The target was the acyl carrier protein from Fulvivirga.

Target sequence: MVKPKSQGEIIVFLQKVIAEETKLPYSDVDENLGLHQFGLDSISSVYLLEKVENYYGITISPLYFWDYPTIRLLATQIFKENFQQQ

Starting minibinder: SVKVEDVDLEELLEAYEREIDRMKDKERARLHRRLLREFRENPSFLEIFVEAAIRALRELGIEPTEENIVDMFAAPGSRGRRLFQLVAELKARR

Here is the predicted structure of the unmutated complex.
């Protein structure tokens, strides 16, 4: 299981998975755009979340997609809650 | 009466679970079951999805019956994307 050193690594991972899932060029997967702007639906968002969970060995609520609605916000929250010592 | 408060949410979720059980794509079904669990644990979030589904159905000229709301929850493609967008818009206002 991979331990990210920063939220930036999670941002890159999310951008890569979203680009593959949506068939968008990586450059179009802007970390500051709303997740709904990439053509995701509720189920593809759960699928994306499960890829993150499996890669990092963590559990994340699907509600995060709506509470943290950009890649940057989502990655920051995931890193803060699961990998940043508090 | 076609408002969130007119919808029996517990009956709606039972209908959604039955629809999931009929899905032939087992990976899709598993993902929907995870979403179903979140709805059961977070009723206020379910209400946002129901409101979004009613709006999406109204855009399509389809009556928001229980069956049609469940179909919207389960819909792939452009309908699923539209539902997700409407949920995001409604969540942002709350």
């Amino acid at each position: 299981m991979v331990k990210p050193k920063s939220q930036g690594e999670i941002i890159v991972f999310l951008q890569k998975v979203i680009a593959e899932e949506t068939k968008l060029p990586y450059s179009d997967v802007d970390e500051n755009l709303g997740l709904h702007q990439f053509g995701l639906d509720s189920i593809s968002s759960v699928y994306l979340l499960e890829k993150v969970e499996n890669y990092y060995g963590i559990t994340i609520s699907p509600l995060y997609f709506w509470d943290y609605p950009t890649i940057r916000l989502l990655a920051t929250q995931i890193f803060k809650e699961n990998f940043q010592q508090q | 009466s076609v408002k969130v408060e007119d919808v029996d949410l517990e009956e709606l979720l039972e209908a959604y679970e039955r629809e999931i059980d009929r899905m032939k794509d087992k990976e899709r079904a598993r993902l929907h079951r995870r979403l179903l669990r979140e709805f059961r644990e977070n009723p206020s979030f379910l209400e946002i999805f129901v409101e979004a589904a009613i709006r999406a159905l109204r855009e399509l000229g389809i009556e928001p019956t229980e069956e049609n709301i469940v179909d919207m929850f389960a819909a792939p493609g452009s309908r699923g994307r539209r539902l997700f967008q409407l949920v995001a818009e409604l969540k942002a206002r709350r």

All structures and changes in binding described here were predicted by a computational model rather than measured.

## Step 1: E38->A

With E38->A, in helix 2, the binder's engagement with the target likely intensified. The glutamate had hydrogen-bonded to target S61 and rested against P62, whereas alanine kept only the proline contact. The hydrogen bond may not have repaid the cost of partly burying a charge beside a nonpolar ring. The variant became the incumbent.

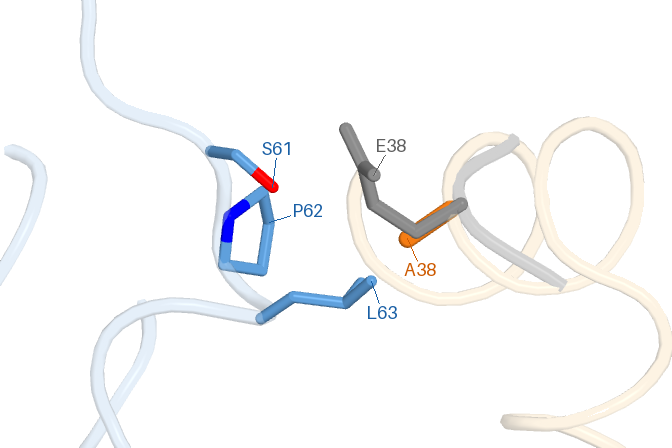
E38->A, with the old side chain in gray, the new one in orange, and target S61, P62 and L63 in blue. Only one of the repeated predictions is pictured each time, with dashes for its possible hydrogen bonds; only those that persist from model to model count as bonds in the text.

## Step 2: Q85->R + V87->A

The affinity of the Q85->R + V87->A variant was estimated to be higher than the incumbent's. On helix 5, arginine lay against target H36, which glutamine had only grazed, and alanine preserved valine's contact with target W66. Either the longer reach or the reduced bulk could have helped, and both mutations were carried forward.

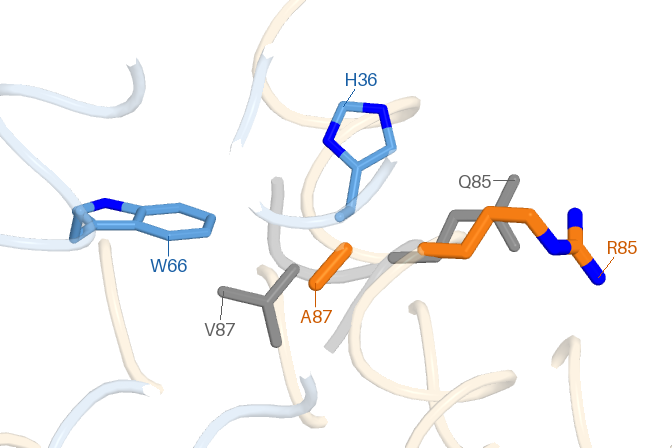
Q85->R + V87->A beside target H36 and W66.

## Step 3: I48->V + G80->W

In the model, I48->V + G80->W looked like a far worse binder than the incumbent. Shortening residue 48, in helix 3, removed its contact with target W66. The tryptophan in helix 5 found no lasting partner where glycine had skirted target D41. The binder shifted, perhaps to accommodate the large ring, and its R81 and F84 lost contacts. The pair was discarded.

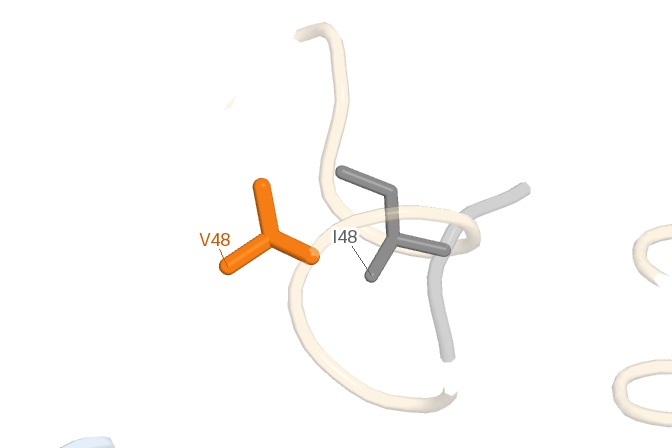
I48->V, with the old binder superimposed on the new pose and no target residue near enough to draw.

## Step 4: R28->A

Placed in the incumbent, R28->A seemed unfavorable to predicted binding. This helix 2 arginine had merely brushed target I43, and alanine made no persistent contact. So small a difference hardly explained the result, although removing a positive charge near an acidic target may have mattered. R28 was retained.

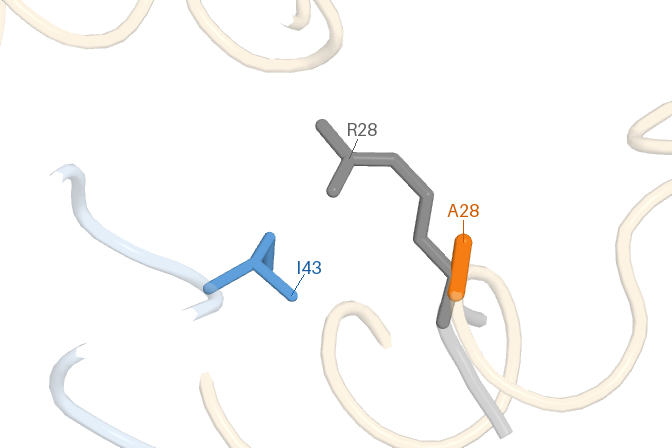
R28->A near target I43.

## Step 5: R34->Y

Engagement with the target likely remained steady after R34->Y. Tyrosine gave up the salt bridges from this helix 2 position to target E50 and E53, but still touched V46 and hydrogen-bonded to the I60 backbone. Its added packing against target P62 plausibly offset the lost charge pairing. The incumbent stood.

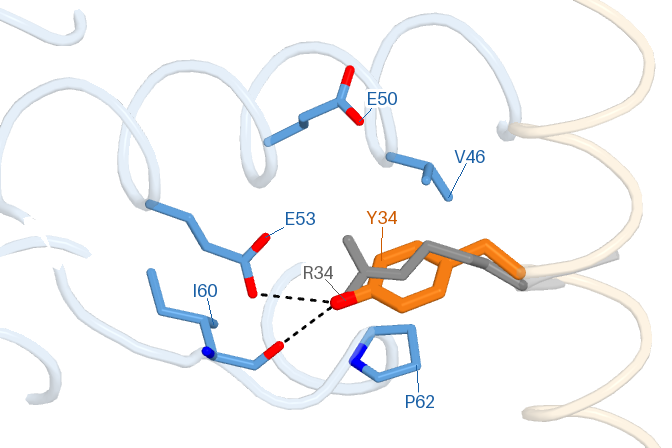
R34->Y among target V46, E50, E53, I60 and P62.

## Step 6: R34->A + L35->Y

The estimated affinity of R34->A + L35->Y was far below the incumbent's. Alanine lost the salt bridges to target E50 and E53 and the backbone hydrogen bond to I60. Next to it in helix 2, tyrosine exchanged leucine's contact with target I43 for S42 and V46, and hydrogen-bonded to S45 and W66. Emptying position 34, enlarging position 35, or both could have been responsible, and neither mutation was kept.

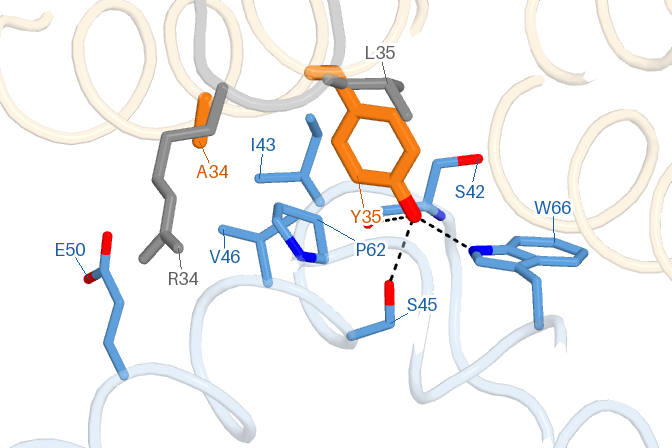
R34->A + L35->Y with target S42, I43, S45, V46, E50, P62 and W66.

## Step 7: S44->E

The S44->E variant looked, by prediction, like a better binder than the incumbent. Neither side chain at this helix 3 position held a contact with the target, although binder R34 now reached target P62 and binder L35 reached target F65. The benefit was presumably indirect, perhaps because glutamate tends to stabilize the beginning of a helix. The mutation was adopted.

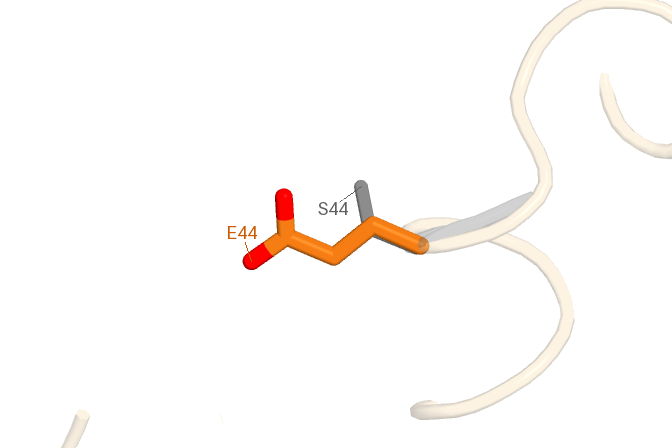
S44->E, with no target residue close enough to be shown.

## Step 8: I48->T

I48->T appeared inconsequential for computed binding. Threonine maintained the contact between this helix 3 position and target W66, and binder F84 picked up target S42. A smaller, more polar side chain thus seemed tolerable here, but the incumbent kept its isoleucine.

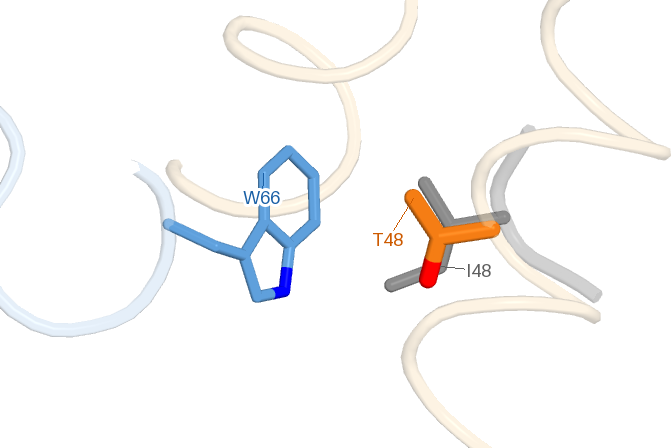
I48->T next to target W66.

## Step 9: F49->M

With F49->M, engagement likely faded sharply. The helix 3 phenylalanine had spanned target S42 and W66, while methionine reached only W66. Other packing rearranged too, with binder L35 losing target F65. A flexible chain apparently could not replace the broad, rigid ring, and F49 stayed.

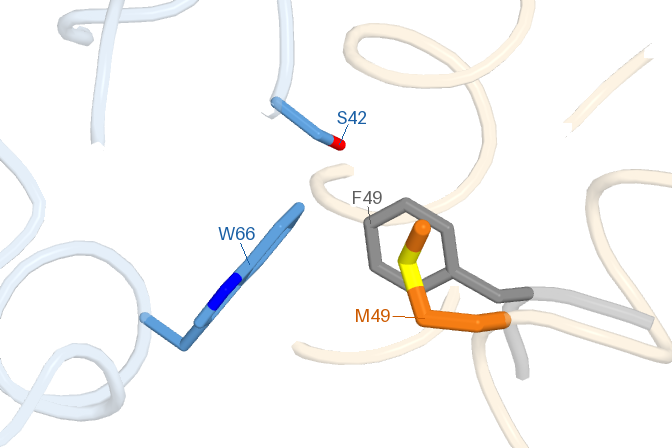
F49->M with target S42 and W66.

## Step 10: E27->L + A75->Y

The affinity of E27->L + A75->Y was estimated to be close to the incumbent's. Leucine, in helix 2, settled against target Y47, which glutamate had scarcely reached, while loop position 75 formed no stable contact before or after. The extra nonpolar packing seemed to offer little, and the pair was not carried forward.

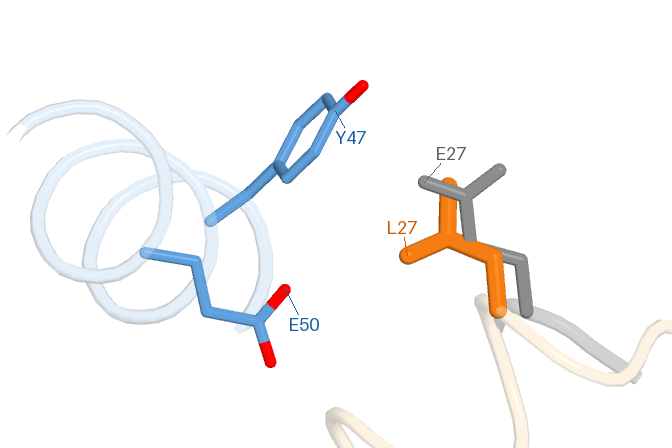
E27->L near target Y47 and E50.

## Step 11: G80->S + K91->T

As modelled, G80->S + K91->T looked like a much poorer binder than the incumbent. Within helix 5, serine gained a hydrogen bond to target D41, while threonine still touched target W66 but lost lysine's hydrogen bond to its backbone. Binder L35 also parted from target I43 and F65. The cost could have come from the shorter reach at 91 or from crowding at 80, and both mutations were dropped.

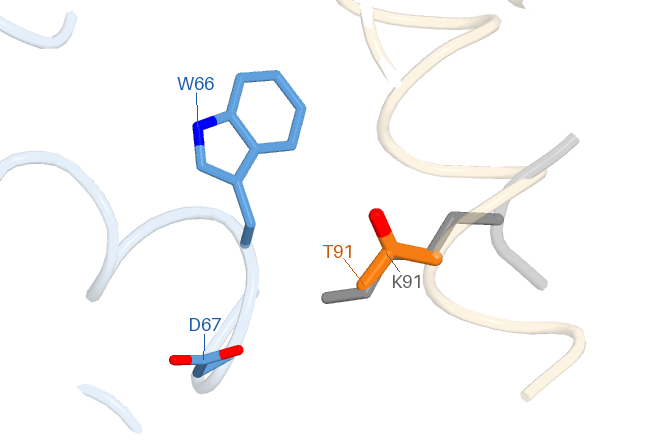
K91->T beside target W66 and D67.

## Step 12: L35->V

Introduced into the incumbent, L35->V seemed strongly unfavorable to predicted binding. Leucine had extended from helix 2 to target I43 and F65, whereas valine only skimmed S42, I43 and V46. Binder I48 and F49 lost contacts as well. Valine, which is shorter and less suited to a helix, probably left this hydrophobic site underfilled. Leucine was retained.

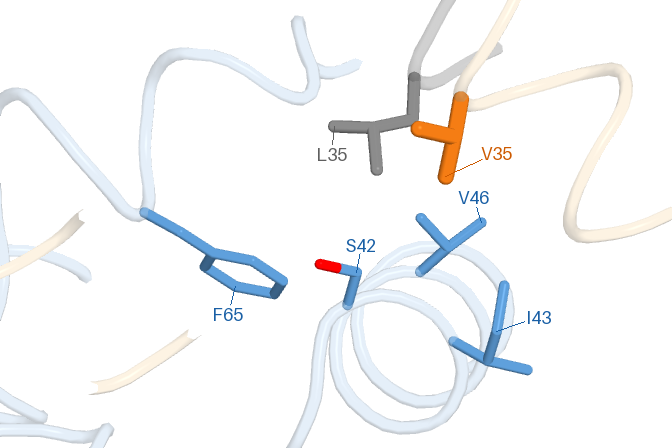
L35->V among target S42, I43, V46 and F65.

## Step 13: R30->V

The R30->V variant's engagement likely held steady. Valine removed a salt bridge from helix 2 to target E50, and binder L31 and R34 also lost their contacts with that glutamate. Pairing with E50 therefore appeared dispensable, as is common for salt bridges that compete with water. The incumbent was unchanged.

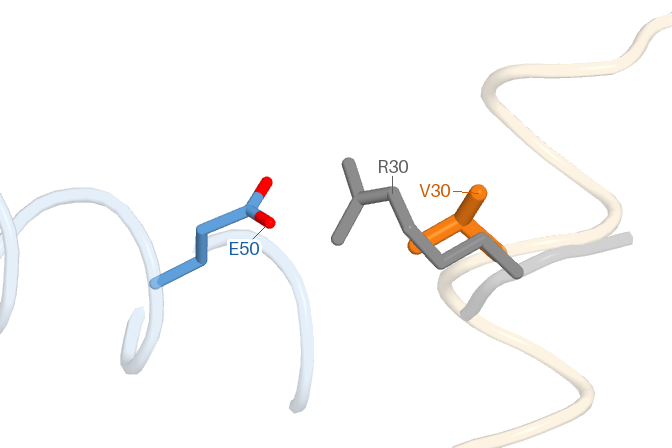
R30->V opposite target E50.

## Step 14: F84->Y + R85->K

For F84->Y + R85->K, estimated affinity was about the same as the incumbent's. Tyrosine kept the ring's contacts with target L35, H36, L40, D41 and F65 and added W66, while lysine took arginine's place against H36. Conserving the aromatic ring and the positive charge on helix 5 may explain the tolerance. Neither mutation was adopted.

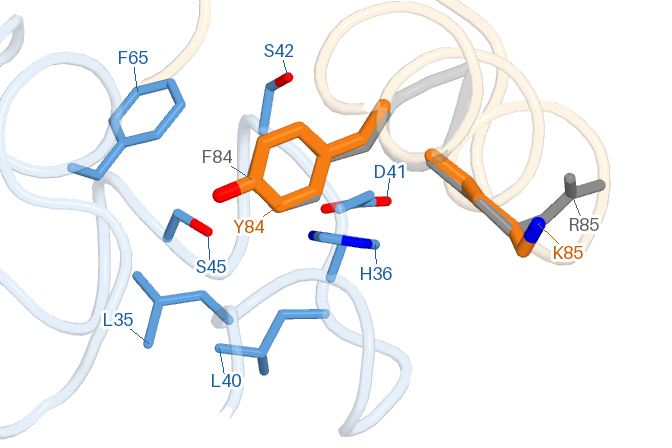
F84->Y + R85->K with target L35, H36, L40, D41, S42, S45 and F65.

## Step 15: F45->N

F45->N looked like a worse binder than the incumbent in the prediction. The helix 3 phenylalanine had covered target L63, F65 and W66, and asparagine no longer reached F65. Binder K91 also traded its hydrogen bond to the target W66 backbone for a salt bridge with D67. A small polar amide was probably a poor match for this nonpolar patch, and it was rejected.

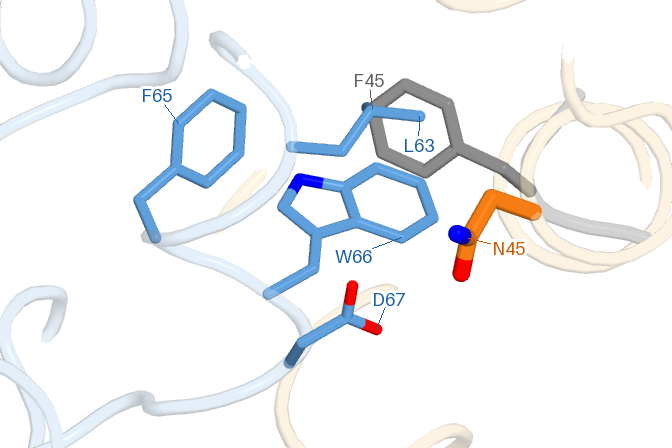
F45->N facing target L63, F65, W66 and D67.

## Step 16: F45->M + R55->L

Together, F45->M + R55->L seemed favorable to computed binding. Methionine released target L63 but held F65 and W66, while position 55, further along helix 3, had no persistent target contact in either form. Binder L35 and A38 gained contacts with target S42 and P62, respectively. Methionine may have fitted the patch more easily while staying nonpolar, or leucine may have helped indirectly. Both were kept.

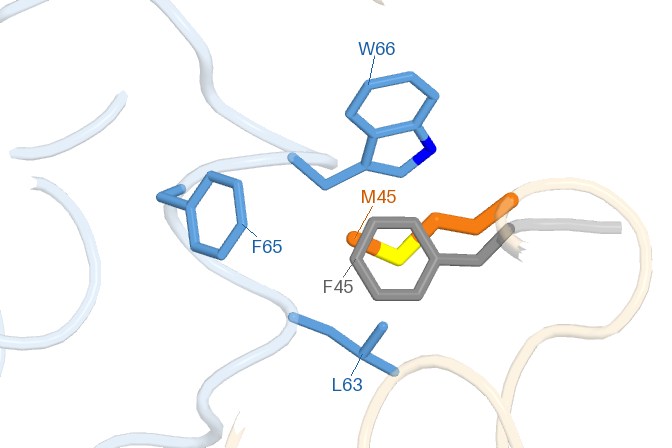
F45->M against target L63, F65 and W66.

## The resulting design

The best design overall combined E38->A + S44->E + F45->M + R55->L + Q85->R + V87->A. It was predicted to bind far better than the starting minibinder, with a confidently modelled interface.

Final sequence: SVKVEDVDLEELLEAYEREIDRMKDKERARLHRRLLRAFRENPEMLEIFVEAAILALRELGIEPTEENIVDMFAAPGSRGRRLFRLAAELKARR

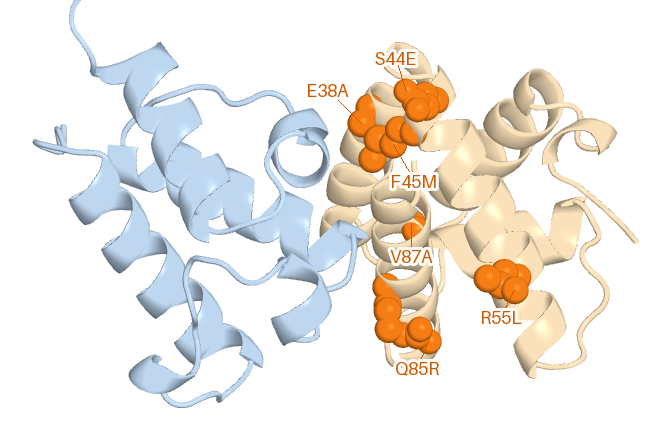
The final complex, with the target in pale blue, the binder in pale orange and the mutated side chains as orange spheres.

The predictions favored a binder that covered the target's hydrophobic surface around I43, F65 and W66. On the binder, this meant leucine rather than valine at 35, phenylalanine rather than methionine at 49, and a sizeable nonpolar side chain at 45. Either phenylalanine or tyrosine at 84 served against target L35, H36 and L40, with a long basic residue beside it at 85. Alanine suited 38 and was accommodated at 87, while R28 and E44 were preferred despite little or no direct contact.

At binder position 34, arginine and tyrosine both reached the backbone of target I60 and fared alike, and salt bridges to target E50 appeared optional. The clearest changes to avoid were shortening binder L35, removing the ring at 49 and placing a small polar residue at 45. Keeping G80, K91 and a large residue at 34 also looked prudent, although the evidence against losing them came only from paired mutations.